Substitutions in a minibinder against a BclA C-terminal domain-containing protein

The target is a BclA C-terminal domain-containing protein from Candidatus Borkfalkia.

Target sequence: METLTAYSTPSQVVDTGDPVVFDRTAAQTGTQITHADNSAEIQISQPGTYYAAYNGTAFPQPNASLPETNLLVFTLNGTQITGAATQHVFTTANETSAQSLSSVITVTTTPATLQVVSSGGAFGYSNTSLNIFKIG

Starting binder: DVEEAFIRAFIAFNEAAVANDDEGMRDAYREFQELLERHPDHELADVFRFFRRFMQNVLRQRGLEDALQ

A model of the two together, with the target as the first chain:
């Protein structure tokens, strides 16, 4: 089984165009999926088909101009994975959004870097996780 | 295959979360928990307990704590 969980419990601020950082690695088996502490990067070292699932809490920053649209996407080697996006429109200052994003990821060229990229403004993120495992 | 059953339940949970399907999340979590109860000494049981931890966090984030008992 090739699997890895990247996660971060403390809140972080992510500026538009920047990736979500995961401070810890857990539940790792195999060698084909790797993550370093305090890294936004998930490294995939073998071609194949992977499943990735992101979950986390997002919230606007205190100085946000509301309404403000958050977009969260998976990127592979800096390119957005088709259909791997979730959007939320924040309308109130203390609003939080539970976000879930999943995709099947086809990796043909390695090394490959998977990231979760935030845009639309600066947003807070807390209790984040990214679960990845090889399915084919 | 027990490993495949865990993976299918985990995928079902995350697909339900993406679709905002509360009952789907509850059902997939229950199935995953039952698999752990039946297979507590599986070679990957510690991996699946971490999966369960993150499923529990998602349920809490969405106000579905009643699924945790």
């Amino acid at each position: 089984m090739e699997t890895l969980t990247a996660y971060s419990t403390p809140s972080q601020v992510v500026d538009t165009g920047d990736p979500v950082v995961f401070d810890r690695t857990a539940a790792q088996t195999g060698t084909q999926i790797t993550h370093a502490d305090n890294s936004a990067e998930i490294q995939i070292s073998q071609p194949g088909t992977y499943y990735a699932a992101y979950n986390g809490t997002a919230f606007p920053q205190p100085n946000a101009s509301l309404p403000e649209t958050n977009l969260l996407v998976f990127t592979l080697n800096g390119t957005q994975i088709t259909g791997a996006a979730t959007q939320h429109v924040f309308t109130t200052a203390n609003e939080t959004s539970a976000q879930s994003l999943s995709s099947v990821i086809t990796v043909t060229t390695t090394p490959a870097t998977l990231q979760v990229v935030s845009s639309g403004g600066a947003f807070g993120y807390s209790n984040t996780s990214l679960n990845i495992f090889k399915i084919g | 295959d027990v490993e495949e059953a865990f993976i299918r339940a985990f995928i079902a949970f995350n697909e339900a979360a993406v679709a905002n399907d509360d009952e789907g999340m509850r059902d997939a979590y229950r199935e995953f928990q039952e698999l752990l109860e039946r297979h507590p000494d599986h070679e990957l049981a510690d991996v699946f307990r971490f999966f369960r931890r993150f499923m529990q966090n998602v349920l809490r984030q969405r106000g579905l704590e009643d699924a945790l008992q």

All structures and binding outcomes here are computational predictions, not assay results.

The first variant put tyrosine in place of the binder's Phe48, aspartate in place of Phe50 and leucine in place of Phe51, and ranked far worse than the starting design, which remained the reference. These helix 3 rings had covered the target's Met1, Ala26 and Ala27. No reliable pose emerged, perhaps partly because aspartate brought a charge to a nonpolar contact.

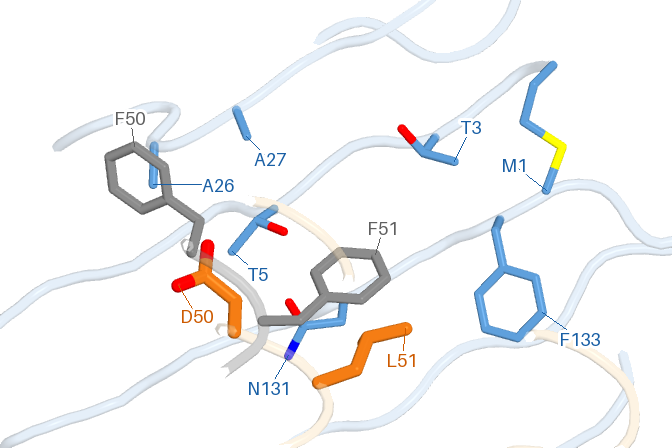
Leucine in place of Phe51 and aspartate in place of Phe50 near the target's Met1, Ala26 and Ala27, with old side chains gray, new ones orange and target residues blue. The close-ups each come from a single predicted structure, whose polar contacts are dashed; a bond that most other predictions lack is treated as absent in the text.

With arginine in place of Val47, methionine in place of Phe51 and arginine in place of Gln61, all in helix 3, computed binding fell sharply. Val47 had grazed the target's Thr3, Ala27 and Thr29, and Gln61 had hydrogen-bonded to the backbone of target Asn127. The variant's placement was too uncertain to show what became of these contacts.

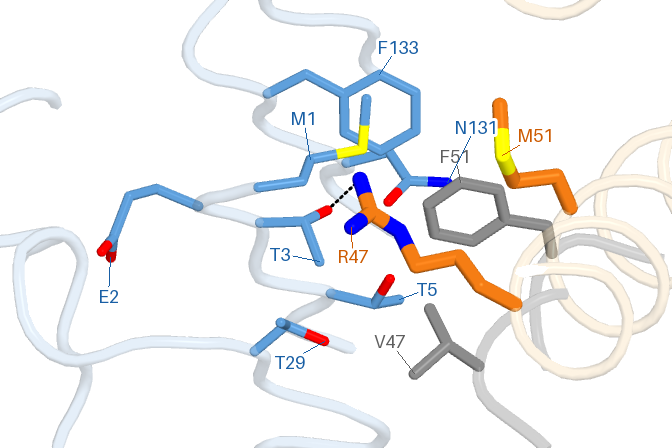
Arginine in place of Val47 and methionine in place of Phe51, with the target's Met1, Thr3 and Thr29.

Threonine in place of the loop residue Leu44, isoleucine in place of Val47 and histidine in place of Gln61 were computed to be very unfavorable. Threonine still touched the target's Met1, isoleucine remained peripheral, and histidine hydrogen-bonded to target Asn127. Such similar contacts left the drop unexplained.

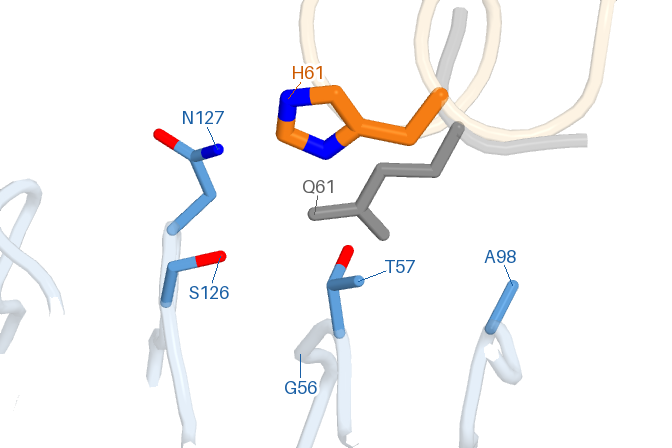
Histidine in place of Gln61, with the target's Gly56, Thr57 and Asn127.

Aspartate in place of Leu44, alanine in place of Val58 and lysine in place of Arg62 improved the modelled interface, and this variant became the reference. Aspartate only brushed the target's Met1. In helix 3, alanine kept the contact with target Asn55, and lysine still lay against target Ala98 and hydrogen-bonded to Ser100. The binder's Val47 and Phe51 gained packing on target Thr29 and Thr3, respectively. Smaller side chains may have let the helix settle, though no substitution could be credited alone.

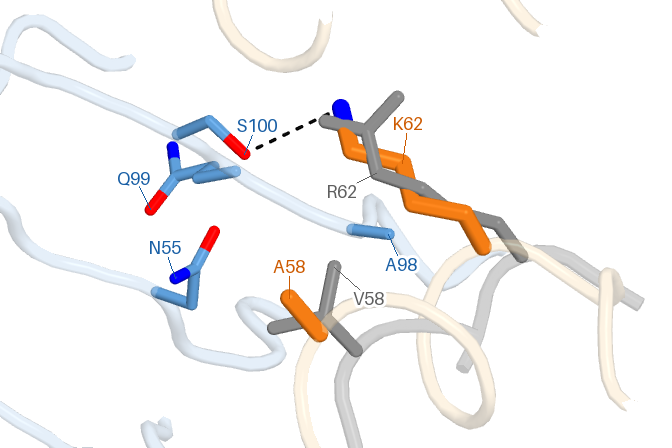
Lysine in place of Arg62 and alanine in place of Val58, with the target's Asn55, Ala98 and Ser100.

Tyrosine in place of Phe50, isoleucine in place of Phe51 and leucine in place of Phe54 ranked far below the new reference. Tyrosine shifted from the target's Ala27 to Ala26. Phe51 had spanned target Met1, Thr3, Asn131 and Phe133, whereas isoleucine reached only Phe133. Leucine kept target Ser129 and found Tyr7, but lost Ala53, Leu130 and Asn131. Broad rings probably covered these strands better than branched side chains.

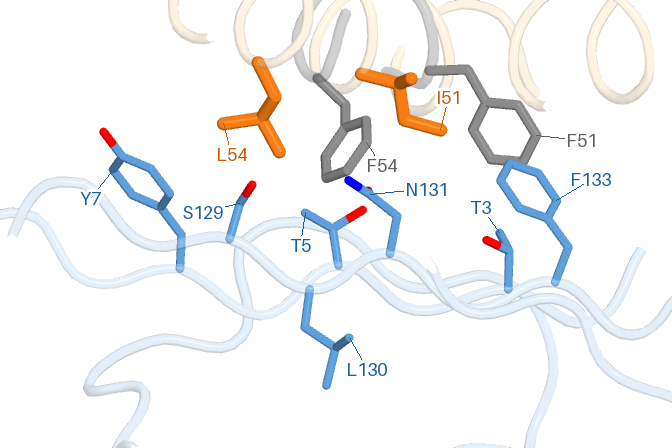
Leucine in place of Phe54 and isoleucine in place of Phe51, with the target's Ser129, Asn131 and Phe133.

Serine in place of Ile7, phenylalanine in place of Val47 and arginine in place of Lys62 were predicted to destabilize the complex severely, and gave no trustworthy pose. Ile7, in helix 1, had rested on the target's Met1 and Phe133, a greasy patch that serine would cover poorly. A ring at binder position 47 may also have crowded target Thr3 and Thr29.

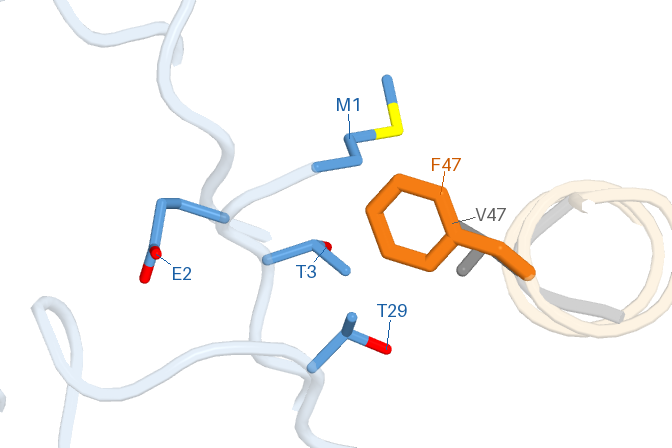
Phenylalanine in place of Val47, laid onto the reference pose, with the target's Met1, Thr3 and Thr29.

Computed binding went down with valine in place of Ile11, alanine in place of Glu15 and methionine in place of Phe54. In helix 1, valine kept the contact with the target's Tyr51, which alanine, like glutamate before it, only skimmed. Methionine touched target Thr5 and Asn131 but left Ala53, Ser129 and Leu130, suggesting that a flexible chain could not reproduce the ring's fit.

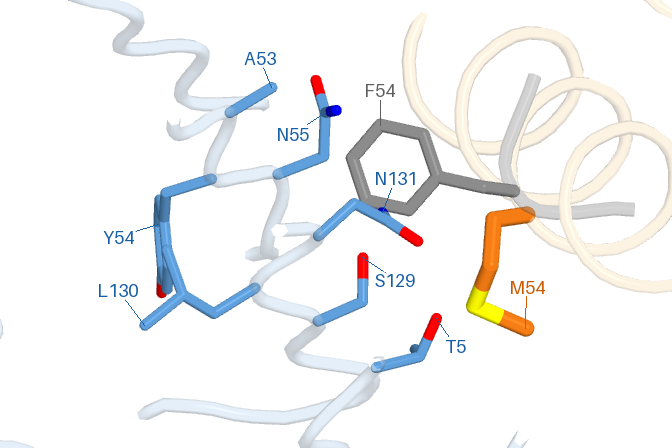
Methionine in place of Phe54, with the target's Thr5, Ser129 and Asn131.

The modelled interface deteriorated badly with leucine in place of Ile7, asparagine in place of Phe48 and valine in place of Phe51. Leucine lay against the target's Phe133 and Ile135. Asparagine, however, lost target Met1 and found no stable partner, while valine hardly reached the surface. Losing both rings was the likely cost.

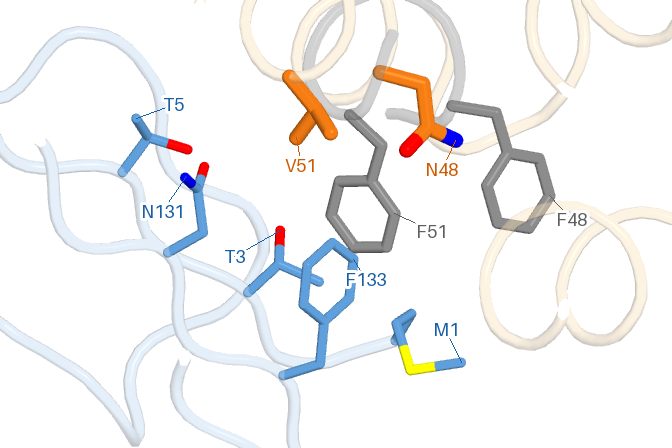
Valine in place of Phe51 and asparagine in place of Phe48, with the target's Met1, Asn131 and Phe133.

A variant with tryptophan in place of Ile11, glutamate in place of Asn14 and isoleucine in place of Phe48 ranked much worse and could not be placed reliably. Ile11 and Asn14 had both met the target's Tyr51, with Asn14 also against Ala53. Extra bulk and charge may not have fitted this face of helix 1.

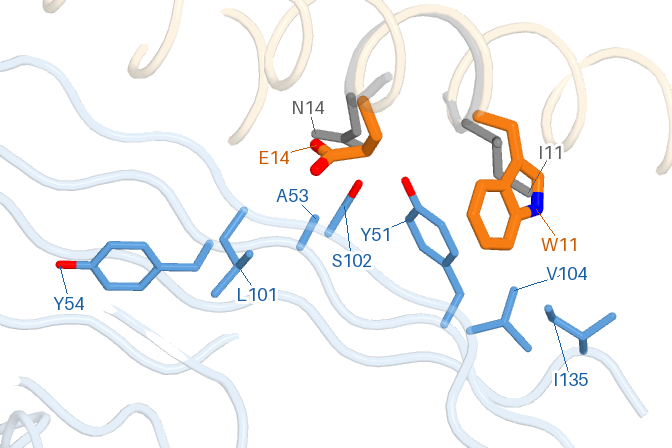
Glutamate in place of Asn14 and tryptophan in place of Ile11, laid onto the reference pose, with the target's Tyr51 and Ala53.

Tryptophan in place of Phe51, valine in place of Ala58 and arginine in place of Gln61 were computed to be unfavorable. Despite its size, tryptophan kept only the target's Met1 and Phe133. Valine still met target Asn55. Arginine retained the hydrogen bond to the target's Asn127 backbone but lost glutamine's bond to the Gly56 backbone, so the shorter amide probably fitted better.

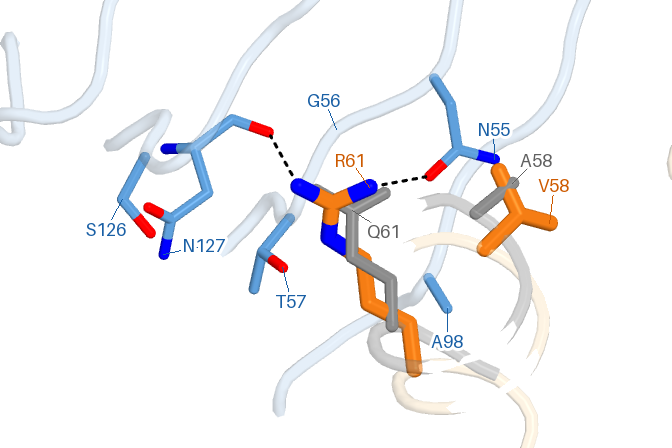
Arginine in place of Gln61 and valine in place of Ala58, with the target's Asn55, Gly56 and Asn127.

Aspartate in place of Ile11, leucine in place of Ala17 and isoleucine in place of Val18, all in helix 1, sent computed binding steeply down and left the pose uncertain. Aspartate put a charge where isoleucine had covered the target's Tyr51. Ala17 had sat near target Asn55 and Ser100, and Val18 on Ser100 and Leu101, where larger side chains may have lacked room.

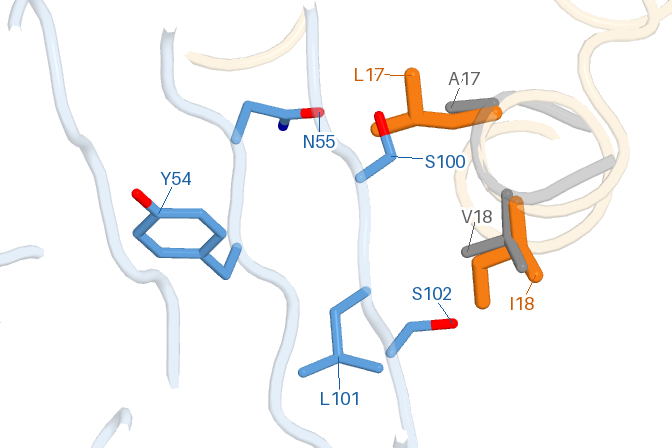
Isoleucine in place of Val18 and leucine in place of Ala17, laid onto the reference pose, with the target's Asn55, Ser100 and Leu101.

Asparagine in place of Ile7, isoleucine in place of Phe51 and leucine in place of Gln61 ranked far worse. No dependable pose was found, but the chemistry suggested a double mismatch: a polar group facing the target's Phe133, and a hydrocarbon unable to hydrogen-bond to the backbone of target Gly56 and Asn127.

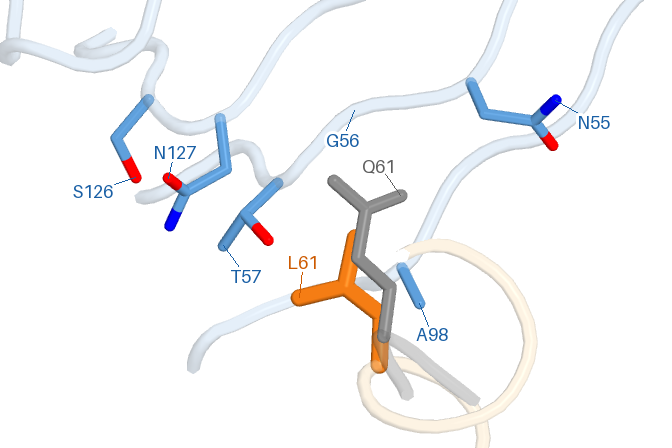
Leucine in place of Gln61, with the target's Gly56 and Asn127.

Phenylalanine in place of Ile11, valine in place of Ala17 and tyrosine in place of Phe51 were predicted to destabilize the complex greatly. The binding geometry was unresolved. Each substitution added bulk, so crowding was plausible, and tyrosine's hydroxyl may have lacked a partner near the target's Met1 and Phe133.

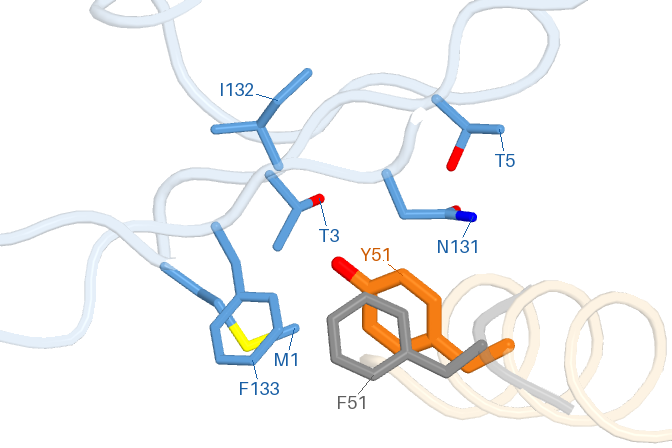
Tyrosine in place of Phe51, with the target's Met1, Asn131 and Phe133.

With leucine in place of Ile7, isoleucine in place of Met25 and valine in place of Phe50, computed binding went up, and the variant became the reference. Leucine kept the target's Phe133 but released Met1. Valine touched target Thr5 as well as Ala27, so a compact side chain apparently sufficed there. Binder position 25, in helix 2, had no lasting target contact either way. The binder's Asn14 and Glu15 gained hydrogen bonds to target Asn55 and Tyr51, respectively, although Val47 and Phe51 lost some packing. The gain belonged to the set as a whole.

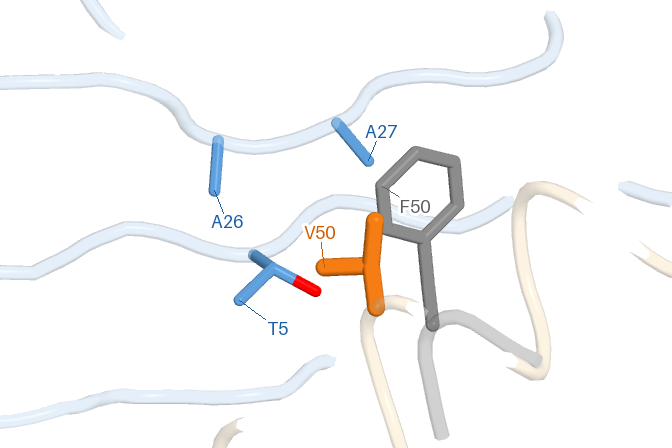
Valine in place of Phe50, with the target's Thr5, Ala26 and Ala27.

Tyrosine in place of Phe10, phenylalanine in place of Asp44 and glutamate in place of Arg53 left computed binding about level, and the reference stood. In helix 1, tyrosine kept the target's Asn131 and Phe133, reached Ala53 and hydrogen-bonded to Asn131. Phenylalanine covered target Met1 and Thr29, while glutamate, in helix 3, lost a faint touch on target Tyr7. The binder's Lys62 also lost its bond to the target's Ala98 backbone, so gains and losses may have cancelled.

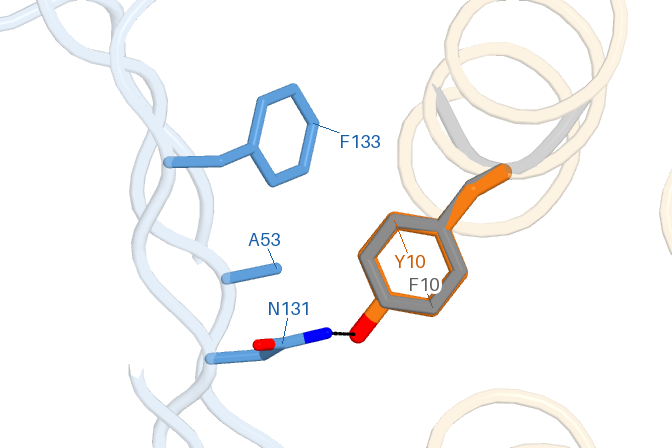
Tyrosine in place of Phe10, with the target's Ala53, Asn131 and Phe133.

The modelled interface deteriorated with proline in place of Leu7, isoleucine in place of Arg53 and methionine in place of Gln61. Proline still touched the target's Phe133 but may have strained helix 1, and isoleucine made no persistent contact. Methionine lay along target Asn55, Gly56 and Thr57 without the hydrogen bond to Asn127. The binder's Glu15 also lost its bonds to target Tyr51 and Ser102.

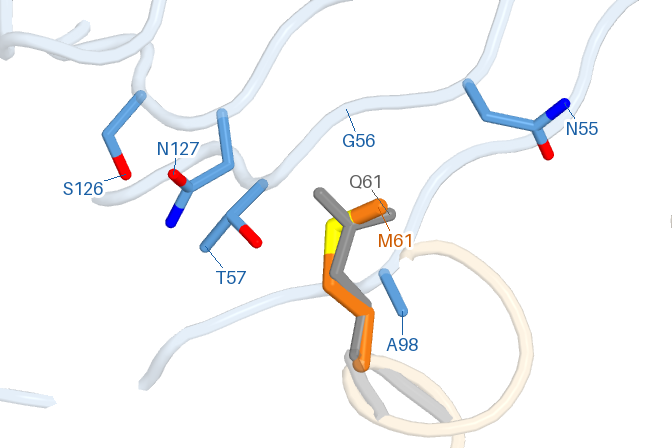
Methionine in place of Gln61, with the target's Asn55, Gly56, Thr57 and Asn127.

Glutamine in place of Glu3, phenylalanine in place of Leu7 and glutamate in place of Lys62 ranked worse. Glutamine, early in helix 1, stayed on the target's Met1, and phenylalanine spread across target Met1, Thr3 and Phe133. Glutamate, though, lost lysine's hydrogen bonds to target Ala98 and Ser100, and the binder's Glu15 lost its own. These polar losses may have outweighed the added packing.

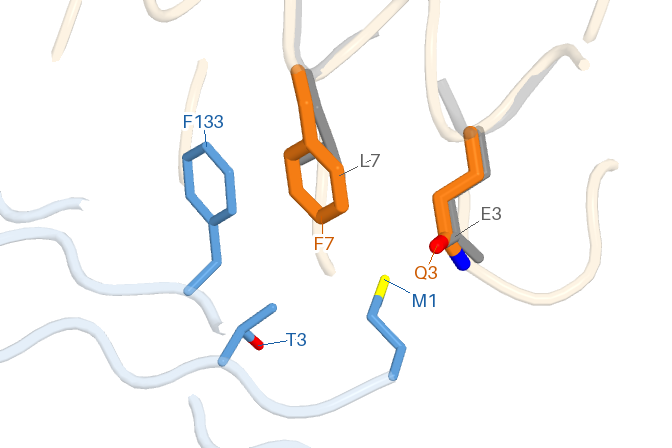
Phenylalanine in place of Leu7 and glutamine in place of Glu3, with the target's Met1, Thr3 and Phe133.

Alanine in place of Leu7, asparagine in place of Phe54 and histidine in place of Lys62 were computed to be highly unfavorable. Alanine still touched the target's Phe133, and histidine still bonded to target Ser100. Asparagine hydrogen-bonded to target Asn131 but gave up the ring's coverage of Thr5, Tyr7 and Ala26, probably a poor trade.

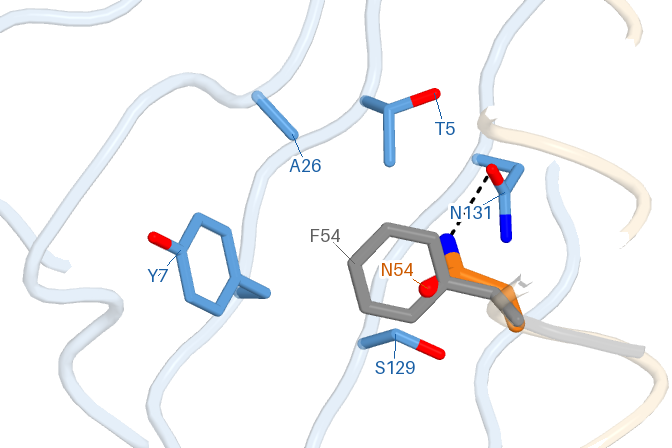
Asparagine in place of Phe54, with the target's Thr5, Tyr7, Ala26 and Asn131.

Computed binding dropped far with glutamate in place of Val18, leucine in place of Phe48 and arginine in place of Ala58. Glutamate formed hydrogen bonds to the target's Ser102, and arginine to target Asn55 and Ser100. Meanwhile, leucine scarcely reached target Met1 and the binder's Glu15 lost its bonds. The new bonds may not have repaid the cost of stripping water from charged groups.

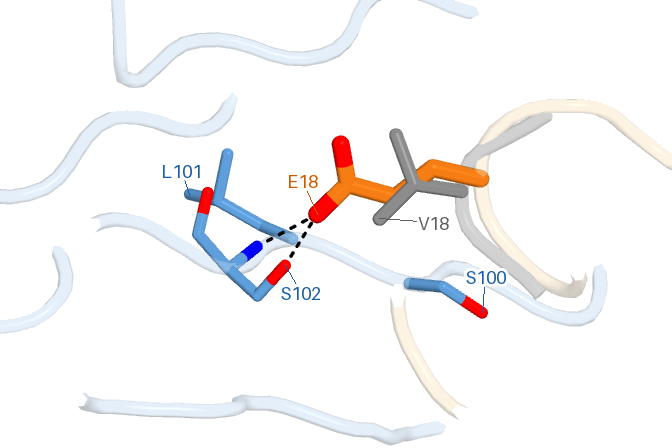
Glutamate in place of Val18, with the target's Ser100, Leu101 and Ser102.

The best design carried aspartate in place of Leu44, alanine in place of Val58, lysine in place of Arg62, leucine in place of Ile7, isoleucine in place of Met25 and valine in place of Phe50. It ranked far better than the start, with a confidently predicted interface.

Final binder: DVEEAFLRAFIAFNEAAVANDDEGIRDAYREFQELLERHPDHEDADVFRVFRRFMQNALRQKGLEDALQ

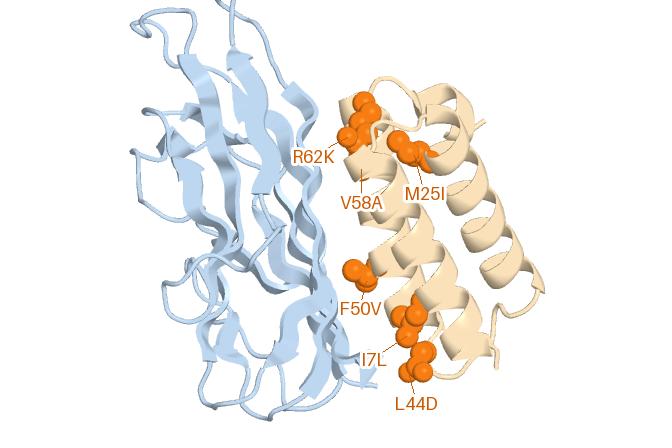
The final complex, with the target pale blue, the binder pale orange and side chains that differ from the start as orange spheres.

Since substitutions always came in groups, preferences at single positions were inferences. The predictions favored phenylalanine at binder positions 48, 51 and 54, covering the target's Met1, its Phe133 and its Thr5, Tyr7, Ala26 and Ser129 patch, respectively. Every variant replacing one of these rings ranked worse. Around them, the predictions favored a ring at binder position 10 against target Asn131 and Phe133, medium aliphatic side chains at binder positions 7 and 11 against target Phe133 and Tyr51, and compact ones at binder positions 17, 18, 47, 50 and 58. The loop position 44 appeared more permissive.

For polar contacts, the predictions favored binder Asn14 bonding to target Asn55, binder Glu15 to target Tyr51 and Ser102, binder Gln61 to the target's Asn127 backbone, and binder Lys62 to target Ala98 and Ser100. They disfavored polar or charged groups at binder positions 7 and 11, extra bulk where compact residues sat, and new hydrogen bonds gained at the expense of aromatic packing.